Engineer: The target is a bacterial catechol-2,3-dioxygenase.

Target sequence: MQSAETASQRPAAPVSLNHIALNVRNLDESHQFWTEVVGLQLVGEFRPQPGRPPTPRMWFYSSRGIGVHHHDLALVENPNLPPPPAEWKMWDLPIAINHIAITFPTREAWLSRLSYLQAKGVKFDRRIDHGMTHSLYVHDPNGYGVELVYDLPREVWENDIDAALNFAELRPSEGAEALIDRTDVPVFGA

Starting binder: SKYPFDKYHDFDNMSKEELEEFIKELKEDFEEVKKEYDEEELIGIKLKMDFQLDDAEEALSKK

Folding the sequences together gives this model.
């Protein structure tokens, strides 16, 4: 009996996450990670105004093709943050943000990014095939997990999202084997 | 990870002779890798090889 009367009293649902701001110990260091490892573009900086209290440095980033979105990420410098953990890990990470996932436009773009990163000597923390994404986990210099993904087609997961969310297959994270991406994926709810 | 391209290389600090040998071995290794995987499976490996080849050839051109 949740009729139009109940629905008319509910505010509209949001459409998306708009952007995230991260506190980072060293802005120049994090800038290198987010532009060179992840591939975001610096699109601006906050400029202090005369007569106002000083503020930390803050830089703004967007994905390629800034006509898509004004910014996805802000980095706010705070040198007083505690040092990061030595390792990122999926469980028991002593940082409030476990990870942030960044979508690449196609499987080929994602593979190109992975191949580039491995050629540059970037260490992969984990390679996981999820039920709805294929994923590479790395971490930034502050210990935030960063998941680089491409989305699988809707037909893979839309008929049983619970099964898809609960599917995970670990893949090799080193060497040539980490660059193998299978296309014979499970289809849930078929 | 049985191939030289599986390891990081600092091409700018390699000699001309080391770079020439690496490029030769890289191409030979890829011909062996092609025997193990389907073409769709090879996309990432081929892209990594292409990035390494480009970087090694650029370093060689400066020697």
């Amino acid at each position: 009996m949740q009729s139009a009367e109940t629905a008319s009293q509910r505010p509209a649902a949001p459409v998306s996450l708009n952007h995230i701001a991260l506190n980072v110990r060293n802005l120049d260091e994090s800038h290198q990670f987010w532009t060179e490892v992840v591939g975001l573009q610096l699109v601006g900086e906050f400029r202090p105004q005369p007569g106002r209290p000083p503020t930390p440095r803050m830089w703004f980033y967007s994905s390629r093709g800034i006509g898509v979105h004004h910014h996805d990420l802000a980095l706010v410098e705070n040198p007083n943050l505690p040092p990061p953990p030595a390792e990122w890990k999926m469980w028991d990470l002593p940082i409030a943000i476990n990870h942030i996932a960044i979508t690449f436009p196609t499987r080929e773009a994602w593979l190109s990014r992975l191949s580039y990163l491995q050629a540059k000597g970037v260490k992969f923390d984990r390679r996981i095939d999820h039920g709805m994404t294929h994923s590479l986990y790395v971490h930034d210099p502050n210990g935030y997990g960063v998941e680089l993904v491409y989305d699988l087609p809707r037909e893979v997961w839309e008929n049983d999202i619970d099964a898809a969310l609960n599917f995970a297959e670990l893949r090799p994270s080193e060497g040539a084997e980490a660059l193998i991406d299978r296309t014979d994926v499970p289809v849930f709810g078929a | 990870s049985k191939y030289p391209f599986d390891k990081y290389h600092d091409f700018d600090n390699m000699s001309k002779e080391e770079l020439e040998e690496f490029i030769k071995e890289l191409k030979e290794d890829f011909e062996e890798v092609k025997k193990e995987y389907d073409e769709e499976e090879l996309i990432g490996i081929k892209l990594k090889m292409d990035f390494q080849l480009d970087d090694a050839e650029e370093a060689l051109s400066k020697k």

Analyst: All structures and binding changes here are computed, and none is confirmed by measurement.

Engineer: The first trial is K to E at position 48, in the binder's second helix. K48 packs against the target's S115, Q118, A119 and L179 and hydrogen-bonds to Q118. Would this compromise the binder's hold?

Analyst: Yes, severely, by prediction. No reliable pose emerges. A short, charged side chain probably suits this partly nonpolar patch poorly.

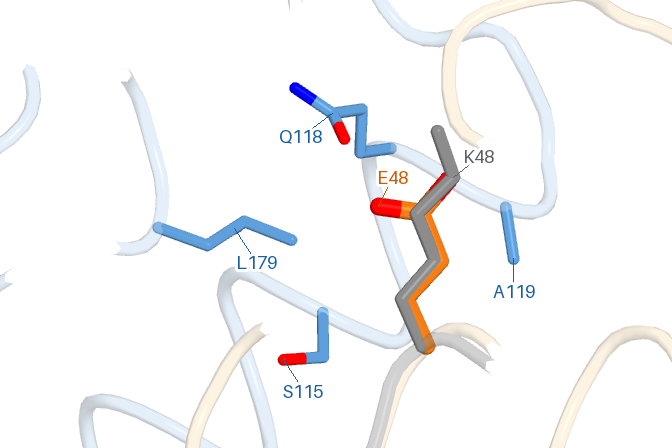
K to E at position 48 beside target S115, Q118, A119 and L179, with the old side chain gray, the new orange and the target's residues blue. In every panel, a dashed line is a polar contact in that particular model; the text follows the consensus of the predictions, so the two can differ.

Engineer: Weaker or stronger with K to A at position 48, replacing that same lysine?

Analyst: Predicted weaker. Alanine touches only target S115, and is presumably too short to cover the rest.

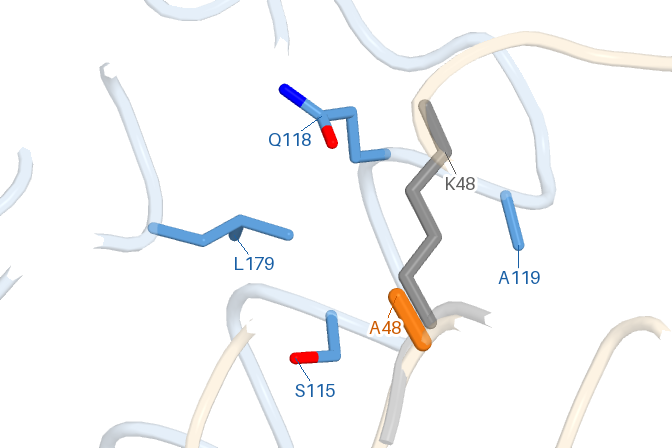
K to A at position 48, with target S115, Q118, A119 and L179.

Engineer: The binder's loop residue Y8 rests on target K120 and G121. Any benefit from Y to H at position 8?

Analyst: No benefit or harm is predicted, so the parent sequence, our best so far, stays. Histidine keeps both contacts and hydrogen-bonds to the target's A119 backbone. One flat ring seems to substitute for another.

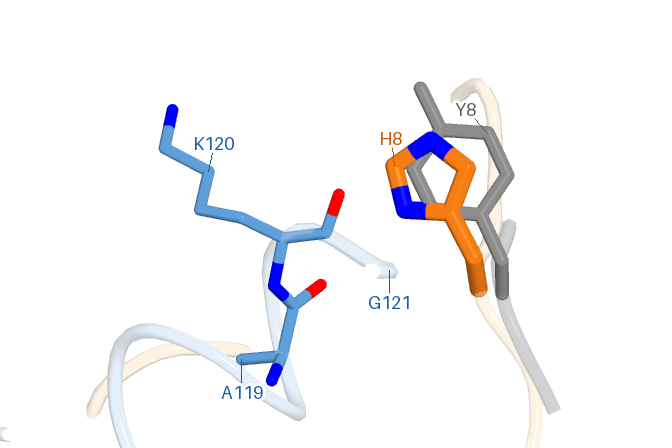
Y to H at position 8, with target A119, K120 and G121.

Engineer: E41, in the binder's second helix, grazes target L179 and I180. Does E to I at position 41 render the binder less effective?

Analyst: Yes, far less in the model, with no dependable pose. Such light contacts don't explain so large a loss.

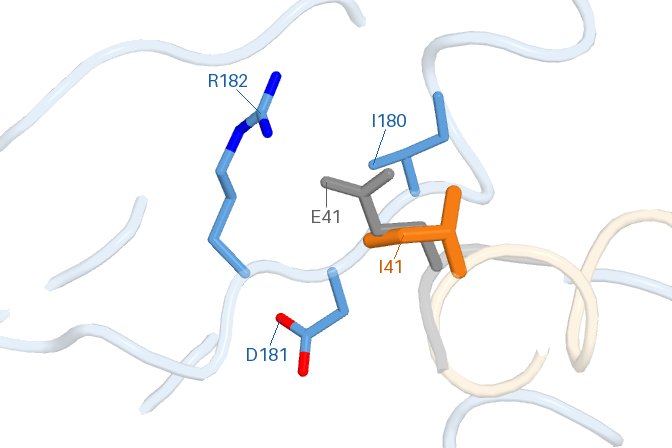
E to I at position 41, with target I180, D181 and R182.

Engineer: In that helix, the backbone of G44 hydrogen-bonds to target S115. If we make G to M at position 44, do we lose affinity?

Analyst: Yes, predicted affinity falls sharply, and the binder finds no convincing placement. Glycine probably allows a close approach that methionine obstructs.

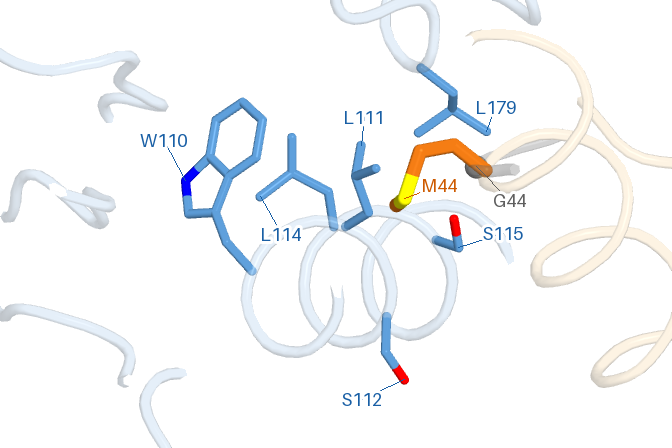
G to M at position 44, laid onto the earlier design's pose, with target L111, S115 and L179.

Engineer: Explain whether K to L at position 48 gains or loses affinity. The parent sequence still has lysine against target S115, Q118, A119 and L179.

Analyst: It gains predicted affinity and becomes the parent sequence. Leucine touches all four, although the Q118 hydrogen bond goes, as does binder D55's salt bridge with target K120. It likely covers the patch without bringing a charge into it.

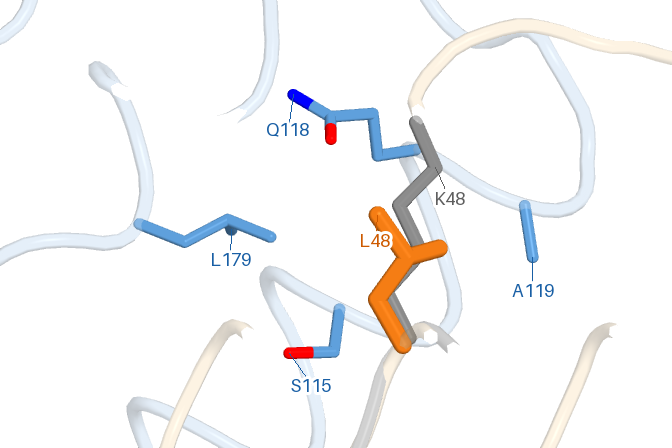
K to L at position 48, with target S115, Q118, A119 and L179.

Engineer: The binder's loop residue D6 lies against target G175 and A176, hydrogen-bonding to the A176 backbone near the like-charged E177. Would D to Q at position 6 compromise the hold?

Analyst: Yes, a much looser hold is expected. Glutamine keeps the packing but loses the hydrogen bond. Binder S1 picks up contacts with G175 and the A176 backbone, yet neither that nor removing the charge appears to compensate.

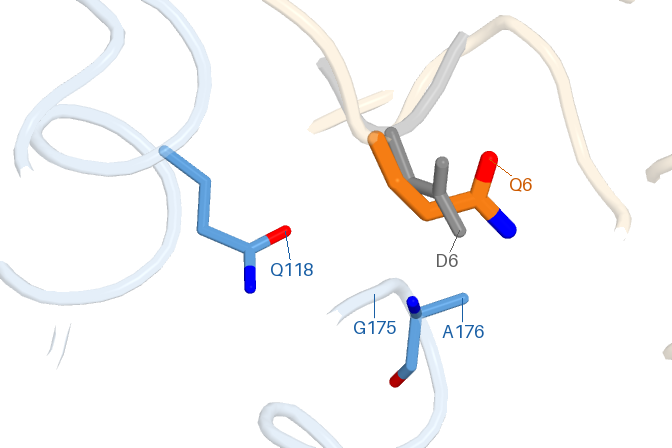
D to Q at position 6, with target G175 and A176.

Engineer: F51, in the binder's second helix, sits against target S115 and Y116. Weaker or stronger with F to E at position 51?

Analyst: Much weaker, as modelled. Glutamate only brushes target A119, while binder Y8 loses K120 and L48 loses Q118. Binder E41 gains a backbone hydrogen bond with target D181 but nears the like-charged D184. Losing the ring probably unsettles the whole interface.

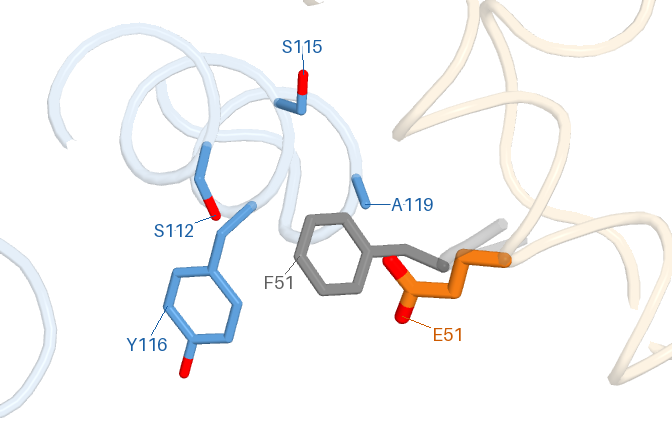
F to E at position 51, with target S115, Y116 and A119.

Engineer: Next door, binder Q52 hardly reaches target A119. Any benefit from Q to W at position 52?

Analyst: None; it's a predicted liability. Tryptophan does pack against A119, but binder D6 loses its packing on target A176. The bulk may shift the binder.

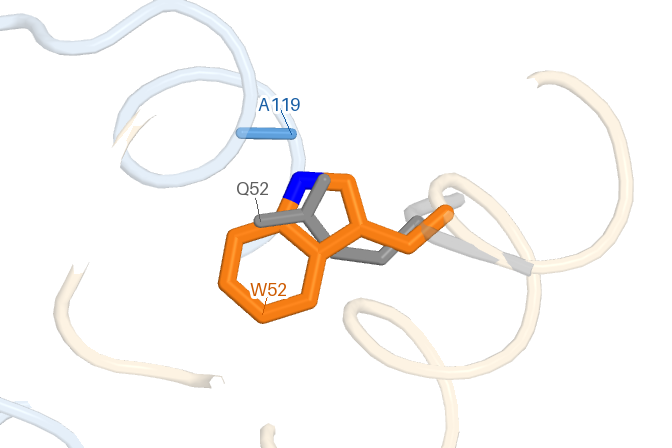
Q to W at position 52, with target A119.

Engineer: L47, on the same binder helix, contacts target L111 and S112. Does L to A at position 47 make the binder less effective?

Analyst: No, it's predicted to be more effective, and joins L48 in the parent sequence. Alanine merely skims target S115, so the contacts don't explain the gain. Perhaps a smaller residue lets the helix settle more comfortably.

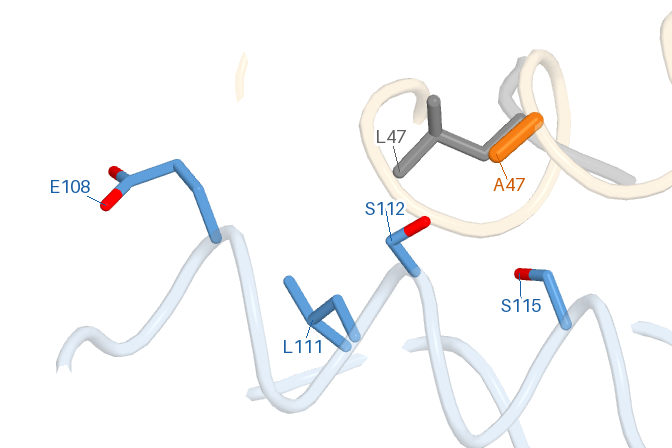
L to A at position 47, with target L111, S112 and S115.

Engineer: Binder E41 now packs against target I180. If we make E to P at position 41, do we lose affinity?

Analyst: Yes, computed affinity drops steeply. Proline makes only glancing contact with target L179 and I180. It may disturb the helix, but isoleucine also fares badly, so glutamate itself may matter here.

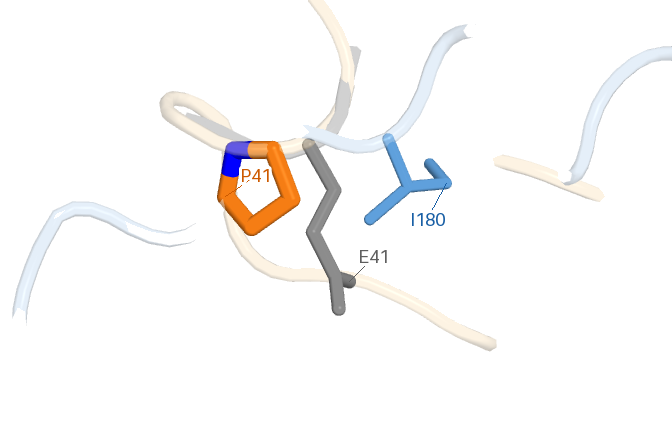
E to P at position 41, with target I180.

Engineer: Explain whether Y to L at position 8 gains or loses affinity, given the tyrosine's contacts with target K120 and G121.

Analyst: It loses a great deal of predicted affinity. Leucine keeps only G121, while binder E41 comes off target I180 and L48 off Q118. Since histidine is tolerated, this site seems to prefer a flat ring with a polar group.

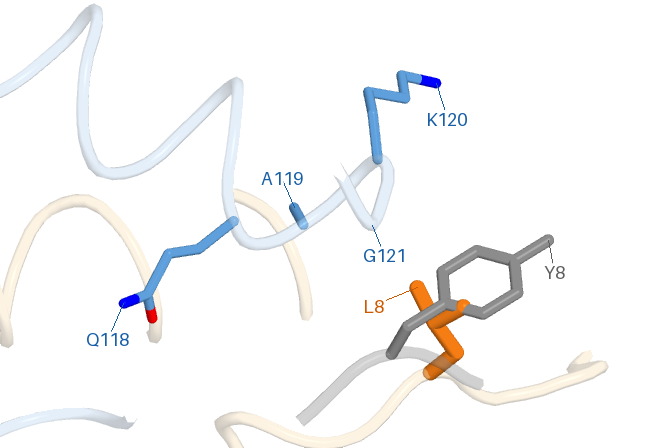
Y to L at position 8, with target K120 and G121.

Engineer: E40, in the binder's second helix, forms a salt bridge with target R107. Would E to D at position 40 compromise the hold?

Analyst: Unlikely; the modelled hold tightens, and the mutation enters the parent sequence. Aspartate makes the same salt bridge, so contacts alone don't account for the gain. A shorter side chain may give up less flexibility when it pairs.

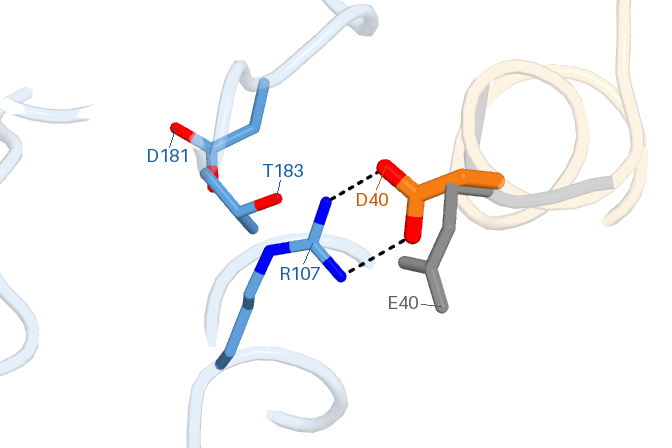
E to D at position 40, with target R107, D181 and T183.

Engineer: Binder F51 still lies on target S115 and Y116. Weaker or stronger with F to S at position 51?

Analyst: Far weaker by prediction, without a trustworthy pose. Neutral serine suffers as glutamate does, which points to the missing large nonpolar ring more than to charge.

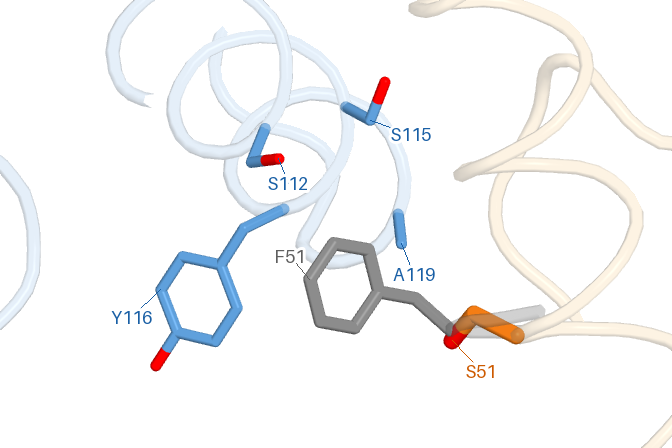
F to S at position 51, with target S115, Y116 and A119.

Engineer: Any benefit from D to N at position 6? The aspartate still touches target G175 and A176 and hydrogen-bonds to the latter's backbone.

Analyst: None; predicted binding weakens. Asparagine keeps only G175, though binder L48 gains contact with target S115. Both amides lose the hydrogen bond, suggesting that the carboxylate is the better partner for that backbone.

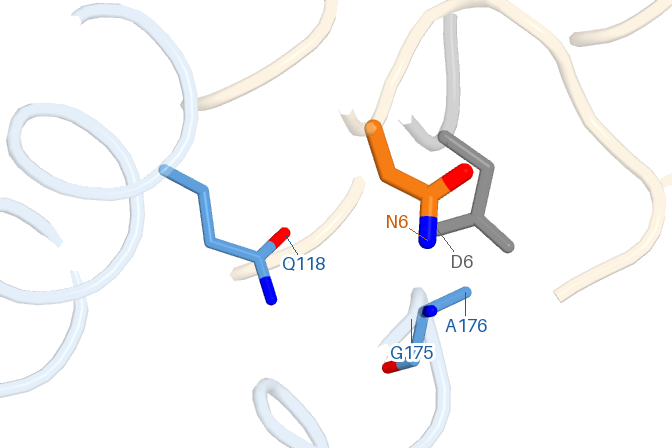
D to N at position 6, with target G175 and A176.

Engineer: Binder L48 now contacts target Q118, A119 and L179. Does L to F at position 48 render the binder less effective?

Analyst: Yes, less effective in the model. Phenylalanine keeps those contacts and adds S115, but binder D6 loses its packing on target A176. The ring may be too bulky, where alanine is too small.

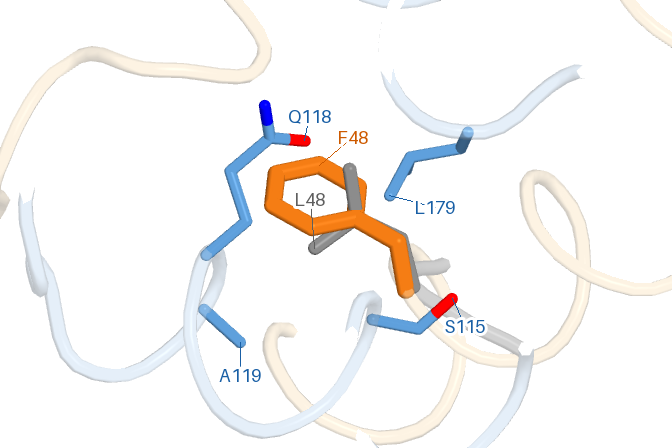
L to F at position 48, with target S115, Q118, A119 and L179.

Engineer: Which design comes out best overall?

Analyst: The one carrying K to L at position 48, L to A at position 47 and E to D at position 40. It is predicted to bind far better than the start, with a confidently modelled interface.

Final binder: SKYPFDKYHDFDNMSKEELEEFIKELKEDFEEVKKEYDEDELIGIKALMDFQLDDAEEALSKK

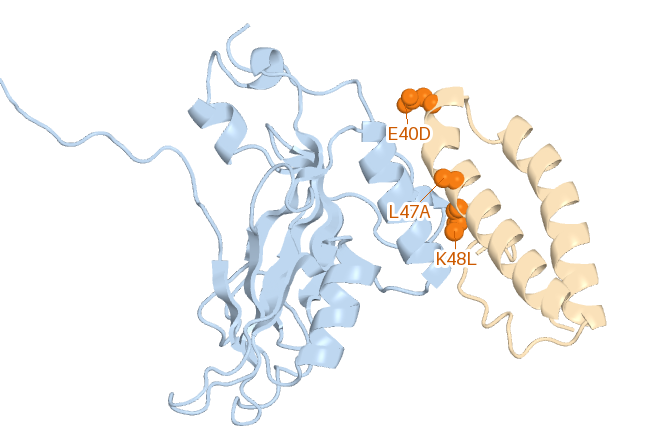
The final complex, with the target pale blue, the binder pale orange and the side chains that differ from the start as orange spheres.

Engineer: What does this target want from a binder?

Analyst: Along the binder's second helix, the predictions favor aspartate at 40 opposite target R107, glycine at 44 against S115, and a small alanine at 47. They favor a medium-sized nonpolar leucine at 48 against target Q118, A119 and L179, and phenylalanine at 51 on S115 and Y116. Glutamate at 41, beside target I180, outdoes both alternatives tried.

In the binder's early loop, they favor aspartate at 6 for the target's A176 backbone, and tyrosine or histidine at 8 over K120 and G121. Binder Y37, I43 and I45 add packing, and D55 again pairs with target K120, but these positions are untested.

The predictions argue against bulk at 44 or 52, a charged, tiny or oversized residue at 48, amides at 6, and removing the rings at 8 and 51. Extra contacts alone do not ensure better predicted binding.